User: The target is large ribosomal subunit protein uL24: MAARKAHKLHVKQGDSVQVIAGQDKGKVGQVQRALPQERKVVVEGVNVKTKHRKPQQQGESGQIQTFEAPIDSSNVMLYSNQYACASRIAHTYAEDGRKVRMLKKTGEILD

The starting antibody Fv is: VH: QVQLVQSGAEVKKPGSSVKVSCKASGGSFNLAFFHWVRQAPGQGLEWIGRILVLLDSTNYNQKFKGRATITADKSTSTAYMELSSLRSEDTAVYYCARVIPTRTSADEYWGQGTLVTVSS VL: QIQLTQSPSSLSASVGDRVTITCSASSSSENLYWYQQKPGKAPKAWIYYGTNLSSGVPSRFSGSGSGTDYTLTISSLQPEDFATYYCQQEDVEGATFGGGTKVEIK

Computed backbone of the complex, before any changes:
């Protein structure tokens, strides 16, 4: 089996993002997990699904569980909590030579 | 250590223009906003505008839009503010400030100020 | 454009007093700064993002508030705290300063 190519995503775990397309459009949440091989992200409070879990022991009632399913990373944009806006990013270099992300609308350095 | 050194004091006639420079040393020039702020004698602080150097993106206080021009020269690490059609009420100390915001902080330094006197 | 109203415009207080300065924005402000300025000097960033002390700022200073209303507090005024304090709001379109609060000792 050939290894899947991992895509470089514009967002990382811990980023605040806004959903820009789909049924959750406008929701703001934190990236819980990035899935680079699938070009997807899991965002808190976004694409919430329910799952019925069957009882595993006598006398135990079935459970309803919720979870966030992945969404396409192209459906999210970085969000500035300080400025309350979504923004695209630019790449630049910090003084120590690290490549960092900057929000174009606010100038905030993310990394 | 970040330092901002502004050009020297100027005396101007009404109707002329002034261009104040702000040379930055120490720290990242391209990551920064450069803000321009003035203070007339005995008065408060007044924001003129800013430039985000990396993107060459400017914003101006509406009061100065059309008279103020803010630029940056990456090769000399120098920000500029030009104010045209000067009037006596433009007499003030003009400050530059460098700001690099992050999610949790804002790294900020101020120049020493430049006195611009507009008199007939 | 956001308008900022600082109160009071000036005050006199004794060393050791608790001092409170308020800043009210005409619309919700998310990026609020406080500056200290002494006569003849450039302003210094004092508090950023409403609550965070800039480096070197004494812990007797605090910032609080959210939305449209913000407060700078000095828990025990010291002689070196004589200055004018400005709030400033910043958004994606620019910045606005409050009118300032002059703090006089005594």
């Amino acid at each position: 089996m050939a290894a899947r190519k991992a895509h470089k995503l514009h967002v990382k775990q811990g980023d605040s993002v806004q959903v820009i397309a789909g049924q959750d459009k406008g929701k703001v949440g934190q990236v819980q997990r990035a899935l680079p091989q699938e070009r997807k992200v899991v965002v808190e409070g976004v694409n919430v699904k329910t799952k019925h879990r069957k009882p595993q022991q006598q006398g135990e009632s079935g459970q309803i569980q919720t979870f966030e399913a992945p969404i396409d990373s192209s459906n999210v944009m970085l969000y500035s909590n300080q400025y309350a806006c979504a923004s695209r990013i630019a790449h630049t270099y910090a003084e120590d030579g690290r490549k960092v992300r900057m929000l174009k609308k606010t100038g905030e350095i993310l990394d | 250590q970040v330092q901002l050194v502004q050009s020297g004091a100027e005396v101007k006639k009404p109707g002329s223009s002034v261009k104040v420079s702000c040379k930055a040393s120490g720290g990242s020039f391209n990551l920064a906003f450069f803000h321009w702020v003035r203070q007339a004698p005995g008065q408060g602080l007044e924001w003129i505008g800013r430039i985000l150097v990396l993107l060459d993106s400017t914003n101006y206080n509406q009061k100065f839009k059309g008279r103020a021009t803010i630029t940056a020269d990456k090769s000399t690490s120098t920000a500029y503010m030009e104010l045209s059609s000067l009037r006596s009420e433009d007499t003030a100390v003009y400050y530059c400030a460098r700001v690099i915001p992050t999610r949790t902080s804002a790294d900020e330094y101020w120049g020493q100020g430049t006195l611009v006197t507009v008199s007939s | 454009q956001i308008q900022l109203t600082q109160s009071p415009s000036s005050l006199s207080a004794s060393v050791g007093d608790r001092v409170t300065i308020t800043c009210s924005a005409s619309s919700s402000s998310e990026n609020l700064y406080w500056y200290q300025q002494k006569p003849g000097k450039a302003p210094k960033a004092w508090i950023y993002y409403g609550t965070n002390l800039s480096s070197g700022v004494p812990s007797r200073f605090s910032g609080s508030g959210s939305g449209t209303d913000y407060t700078l507090t000095i828990s025990s005024l010291q002689p070196e705290d004589f200055a004018t304090y400005y709030c400033q709001q910043e958004d994606v379109e620019g910045a606005t300063f409050g009118g300032g609060t002059k703090v006089e000792i005594k």

Where does it sit on the target?

Advisor: Every structure and binding outcome here comes from computation rather than experiment. Numbering is sequential along each chain.

The site combines strands and loops. Heavy-chain L31, L52 and L54 cover target T92 and M102, while heavy-chain F33 lies against target T106 and G107. Heavy-chain P101 forms a backbone hydrogen bond with target I109, and heavy-chain R103 forms a salt bridge with target D15. The light chain gathers around target Q82 and Y83.

User: In the first round, does heavy-chain G27H+L52E strengthen or weaken the complex?

Advisor: It weakens the predicted complex greatly, so the start remains the parent sequence. Heavy-chain G27 hydrogen-bonds through its backbone to target E95, and heavy-chain L52 rests against target M102 and G107. The variant cannot be placed reliably. A charge beside methionine may be costly, but neither mutation is tested alone.

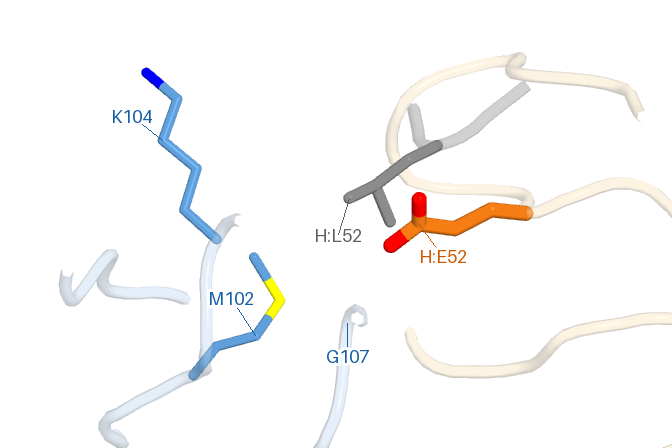
Heavy-chain L52E beside target M102, K104 and G107, with the old side chain gray, the new one orange and target residues blue. Dashes in these pictures mark polar contacts in a single prediction; only those that persist from model to model count as bonds in the text.

User: Does heavy-chain S28R+R103Y improve binding, or is it a liability?

Advisor: It's a severe predicted liability and is dropped. Heavy-chain S28 only grazes target E95, whereas heavy-chain R103 pairs with target D15 and hydrogen-bonds to the backbone of target L110. Tyrosine cannot form that salt bridge, a plausible cause, though the variant's structure is too uncertain to show it.

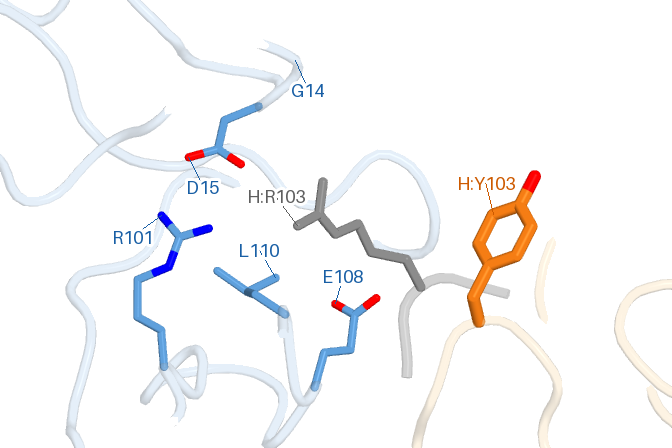
Heavy-chain R103Y with target D15, R101 and L110.

User: How would heavy-chain F33H+S57K change the interaction?

Advisor: It would be expected to strengthen it, and this variant becomes the parent sequence. Heavy-chain K57 hydrogen-bonds to the backbone of target K105, where serine has no lasting contact. Heavy-chain H33 keeps target G107 but loses T106. Elsewhere, backbone bonds form with target I109 and Q82 while some heavy-chain packing disappears. Lysine's reach may help, but this round cannot separate the mutations.

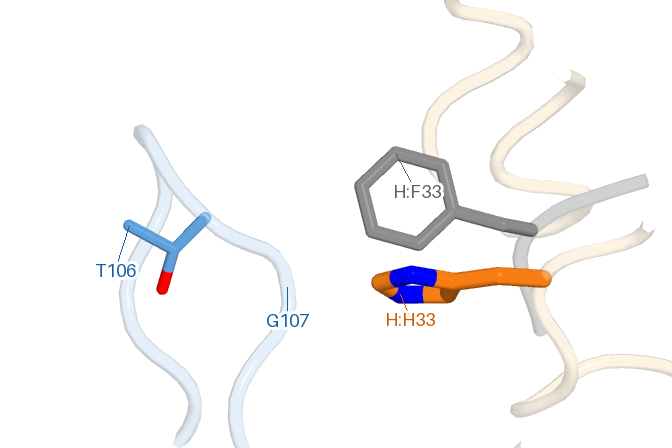
Heavy-chain F33H with target T106 and G107.

User: How does heavy-chain S28T+R103K compare with the parent sequence in affinity?

Advisor: It falls short in predicted affinity. Heavy-chain K103 keeps the salt bridge to target D15 but lacks arginine's hydrogen bonds to the backbone of target I109 and L110. Heavy-chain T28 also loses the backbone bond that serine makes to target E95 in this parent. Either loss could matter.

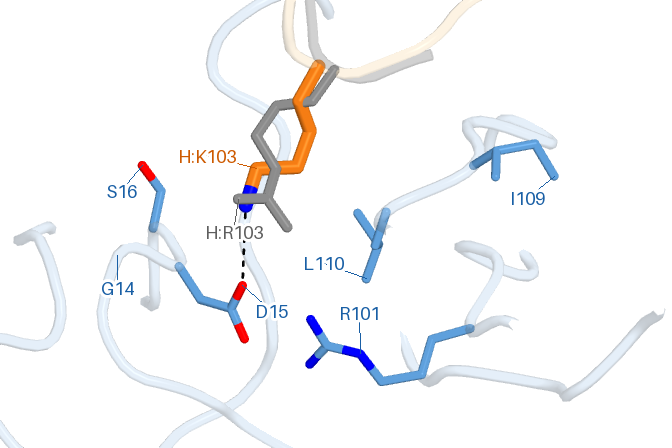
Heavy-chain R103K with target D15, I109 and L110.

User: What's the effect of heavy-chain L31F + light-chain V92I on binding?

Advisor: Negative, as modelled, so neither is kept. Heavy-chain F31 retains target A94 and trades T92 for I109. Light-chain I92 retains target C85 but loses Y83. Heavy-chain H33 gains contact with target Y83, while heavy-chain S28 releases target E95. With so much shifting, no single cause stands out.

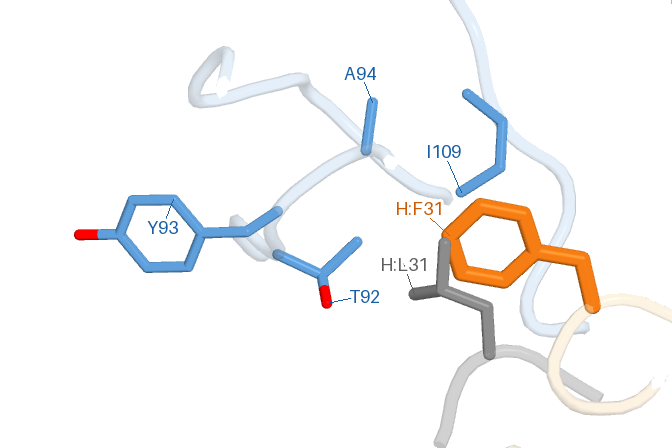
Heavy-chain L31F with target T92, A94 and I109.

User: Predict the consequence of heavy-chain T102W for target engagement.

Advisor: Probably weaker engagement, so threonine stays. Both side chains lie against target I109, and the much larger ring finds no additional partner. The contacts do not explain the decline.

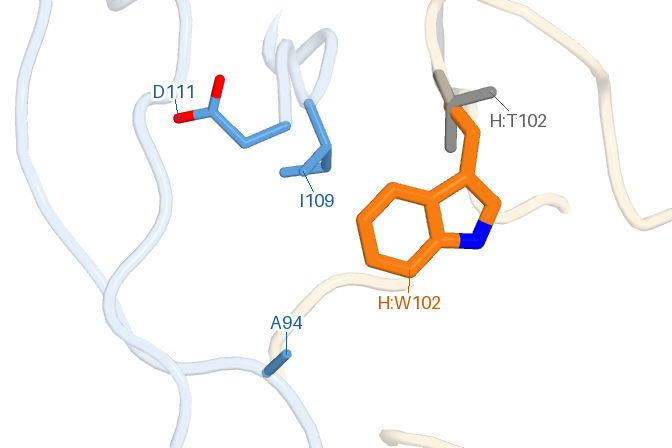
Heavy-chain T102W with target A94, I109 and D111.

User: Does heavy-chain L31F + light-chain Y49D strengthen or weaken the complex?

Advisor: It weakens the computed complex sharply. In the parent sequence, heavy-chain L31 meets target T92 and A94, and light-chain Y49 leans against target Q82. No dependable structure emerges for the variant. Aspartate removes a broad aromatic surface, which may hurt, but its share of the loss is unknown.

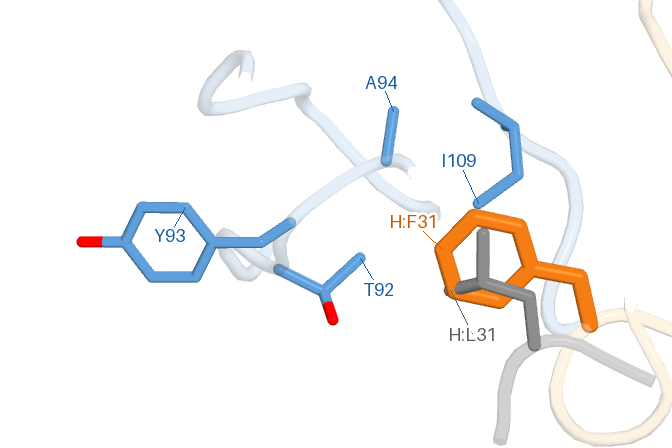
Heavy-chain L31F beside target T92, Y93, A94 and I109.

User: Does heavy-chain E108I + light-chain E30K improve binding, or is it a liability?

Advisor: It improves predicted binding, and both mutations enter the parent sequence. Heavy-chain position 108 has no stable target contact before or after, and light-chain K30 keeps glutamate's backbone bond to target Q82. Heavy-chain L31 gains contact with target I109. Removing two negative charges and adding a positive one might suit a site containing target D15, E95 and E108, but direct contacts leave the gain largely unexplained.

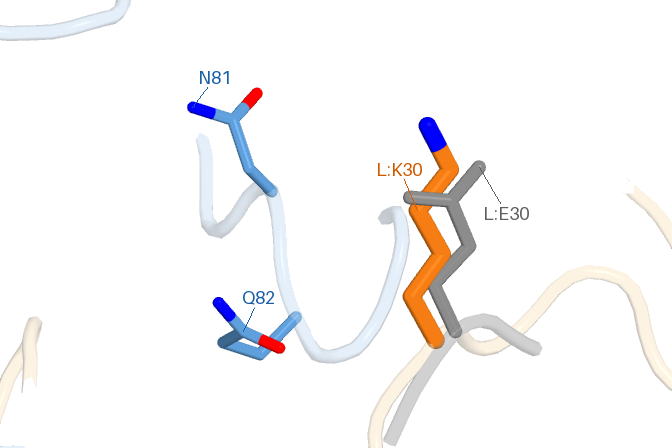
Light-chain E30K with target N81 and Q82.

User: How would heavy-chain L31I + light-chain Y49T change the interaction?

Advisor: It would weaken it greatly, by prediction. Heavy-chain I31 holds target T92 but loses I109, and light-chain T49 scarcely reaches target Q82, where tyrosine fits closely. Both replacements branch near the backbone and may fill these spaces less well.

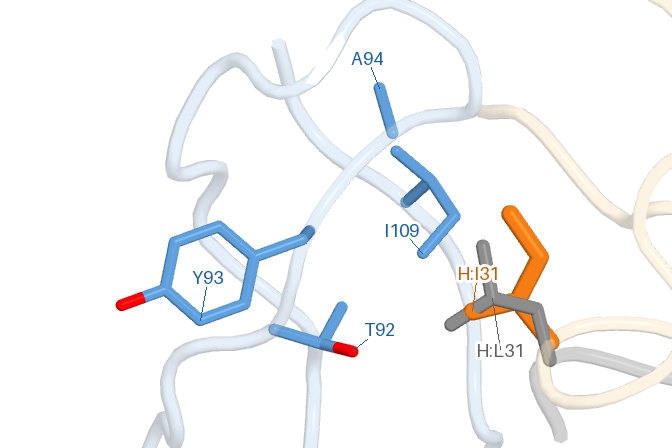
Heavy-chain L31I with target T92, A94 and I109.

User: How does light-chain S29N compare with the parent sequence in affinity?

Advisor: Its predicted affinity matches closely, and serine stays. Asparagine preserves contact with target Y83 but gives up the hydrogen bond to the backbone of target Q82, suggesting that this bond contributes little overall.

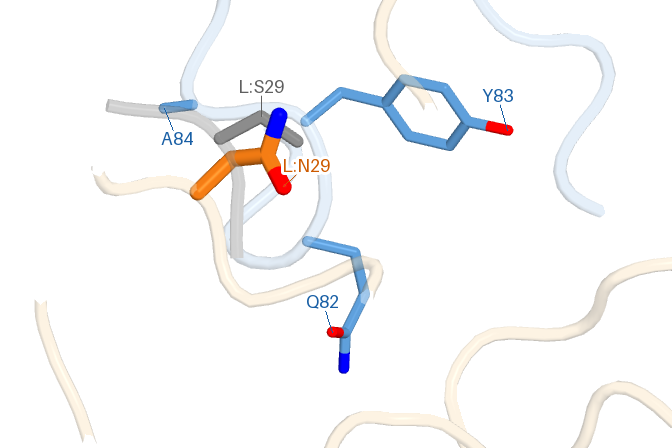
Light-chain S29N with target Q82, Y83 and A84.

User: What's the effect of heavy-chain G27K on binding?

Advisor: Neutral, as computed, so it is not carried forward. Lysine lies against target E95 in place of glycine's backbone hydrogen bond, and heavy-chain L31 loses target I109. Despite the opposite charges, no salt bridge appears.

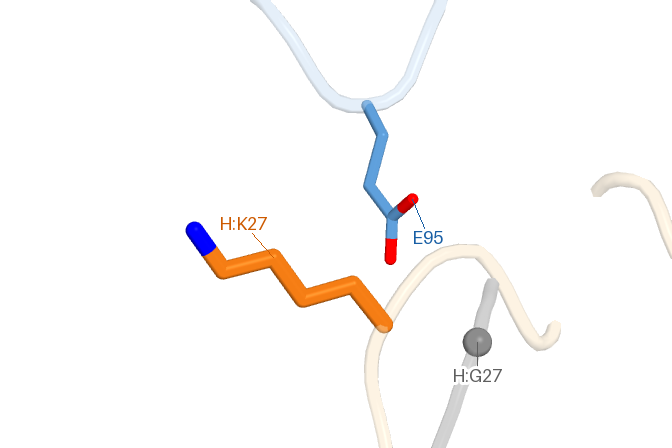
Heavy-chain G27K with target E95.

User: Predict the consequence of heavy-chain T102I+R103G for engagement.

Advisor: Probably far weaker engagement. Heavy-chain I102 sits more fully against target I109 than threonine does. Heavy-chain G103 keeps the backbone bond to that residue, but has no side chain to reach target D15 or L110. Those losses likely outweigh the added packing.

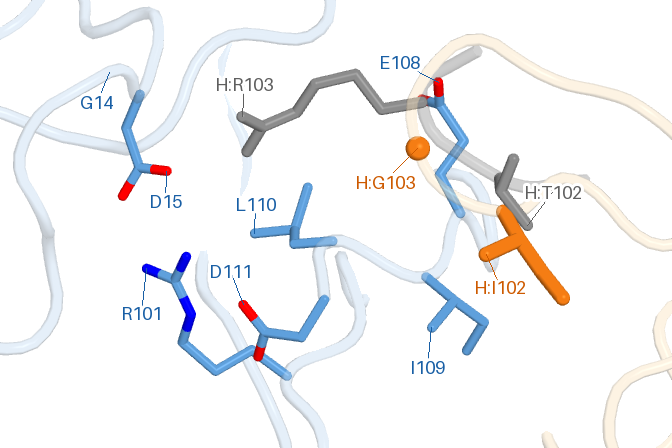
Heavy-chain T102I+R103G with target D15, I109 and L110.

User: Does heavy-chain H33F strengthen or weaken the complex?

Advisor: It strengthens the modelled complex and joins the parent sequence. The restored phenylalanine covers target T106 as well as G107. Heavy-chain L52 regains target M102 and G107, and heavy-chain P101 regains target G107, although heavy-chain L55 leaves target M102 and light-chain backbone bonds to target Q82 lapse.

A nonpolar ring seems to fit better over glycine, which leaves the loop's backbone accessible. This also suggests that heavy-chain S57K drives the earlier paired gain.

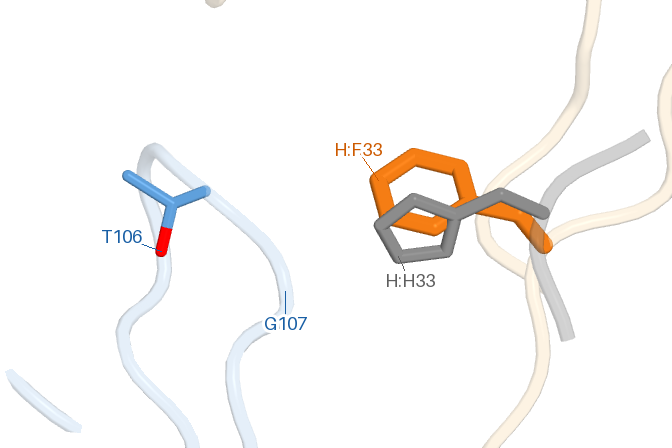
Heavy-chain H33F with target T106 and G107.

User: Does heavy-chain L31F + light-chain V92L improve binding, or is it a liability?

Advisor: Neither; it's predicted to be neutral, and the parent sequence stands. Heavy-chain F31 adds target Y93, A94 and V100 to leucine's partners, while light-chain L92 keeps target Y83 and exchanges K105 for T106. Light-chain K30 gains a bond to the backbone of target N81, and heavy-chain P101 loses target G107. Broader contact brings no net benefit here.

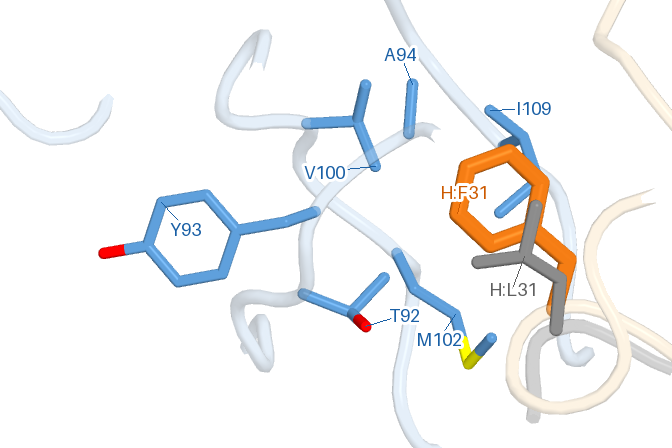
Heavy-chain L31F with target T92, Y93, A94, V100 and I109.

User: How would heavy-chain R103Y + light-chain Y49S change the interaction?

Advisor: It would be expected to weaken it severely. Heavy-chain Y103 still meets target L110 but loses the salt bridge to target D15, and light-chain S49 only brushes target Q82. The backbone bond between heavy-chain P101 and target I109 also disappears. Both chains appear to loosen, so either mutation may contribute.

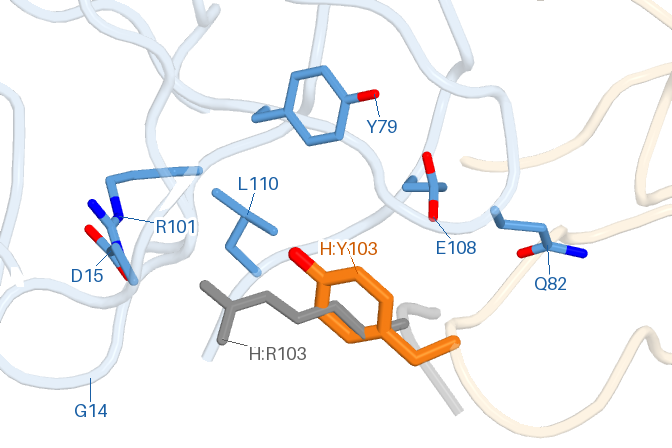
Heavy-chain R103Y beside target D15, R101, E108 and L110.

User: How does light-chain V92P compare with the parent sequence in affinity?

Advisor: It is about equal in computed affinity, and valine stays. Proline touches the same target residues, Y83 and K105, so another compact nonpolar side chain apparently serves as well.

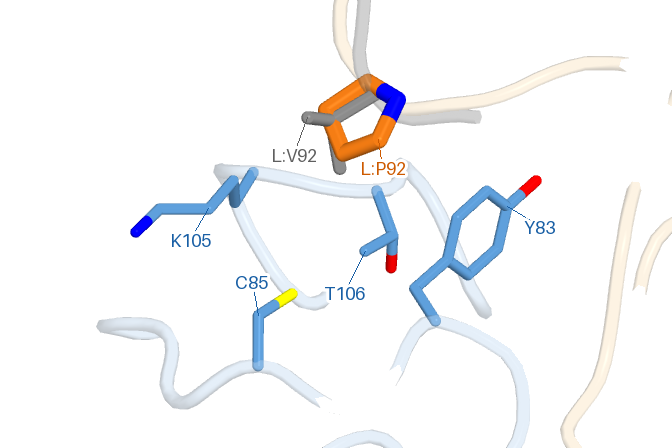
Light-chain V92P with target Y83 and K105.

User: What's the effect of heavy-chain L55Y+R103W on binding?

Advisor: Negative, and strongly so in the prediction. Heavy-chain W103 spreads across target D15, S16, L78, L103, E108 and L110, but forms no salt bridge. Heavy-chain Y55 contacts target M102 instead of K104, while heavy-chain L52 loses target M102 and G107. Aromatic bulk seems a poor exchange for the charge pair and existing packing.

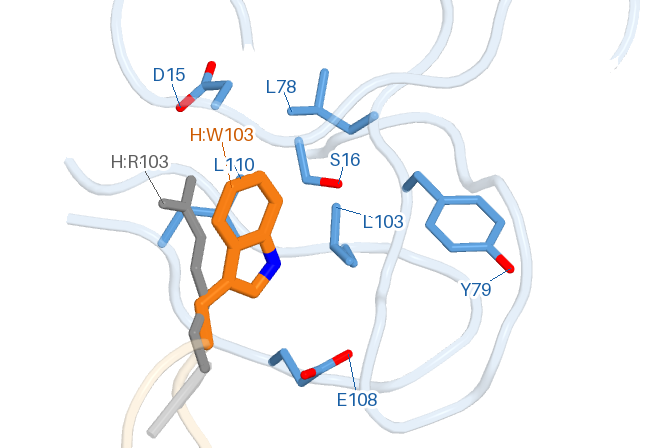
Heavy-chain R103W with target D15, S16, L78, L103, E108 and L110.

User: Which design is best overall?

Advisor: The one carrying heavy-chain S57K+E108I and light-chain E30K, with heavy-chain F33 as in the start. It is predicted to bind far better than the starting design, and its interface is modelled with confidence.

Its sequence is: VH: QVQLVQSGAEVKKPGSSVKVSCKASGGSFNLAFFHWVRQAPGQGLEWIGRILVLLDKTNYNQKFKGRATITADKSTSTAYMELSSLRSEDTAVYYCARVIPTRTSADIYWGQGTLVTVSS VL: QIQLTQSPSSLSASVGDRVTITCSASSSSKNLYWYQQKPGKAPKAWIYYGTNLSSGVPSRFSGSGSGTDYTLTISSLQPEDFATYYCQQEDVEGATFGGGTKVEIK

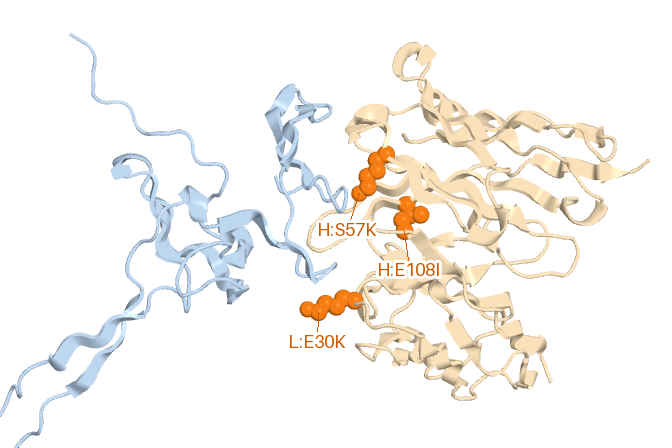
The final complex, with the target pale blue, the binder pale orange and side chains that differ from the start as orange spheres.

User: What does this target want from a binder?

Advisor: The predictions favor arginine at heavy-chain 103, pairing with target D15 and lying against target L110. Every variant replacing it fares worse, even with lysine, though each carries a second mutation. They also favor phenylalanine at heavy-chain 33 over target T106 and G107, and probably lysine at heavy-chain 57 reaching the backbone of target K105.

Heavy-chain leucines 31, 52 and 54 supply nonpolar cover around target T92 and M102, and heavy-chain P101 bonds to the backbone of target I109. Light-chain N31, Y49 and E90 hold target Q82 and Y83 through packing and hydrogen bonds. Removing the acidic residues at heavy-chain 108 and light-chain 30 is favored as a pair, while heavy-chain 27 and light-chain 29 and 92 tolerate some variation.

The predictions argue against tryptophan at heavy-chain 102 and, from paired mutations only, against an acid at heavy-chain 52 or a small residue at light-chain 49. They give no reason to add bulk merely to touch more of the target.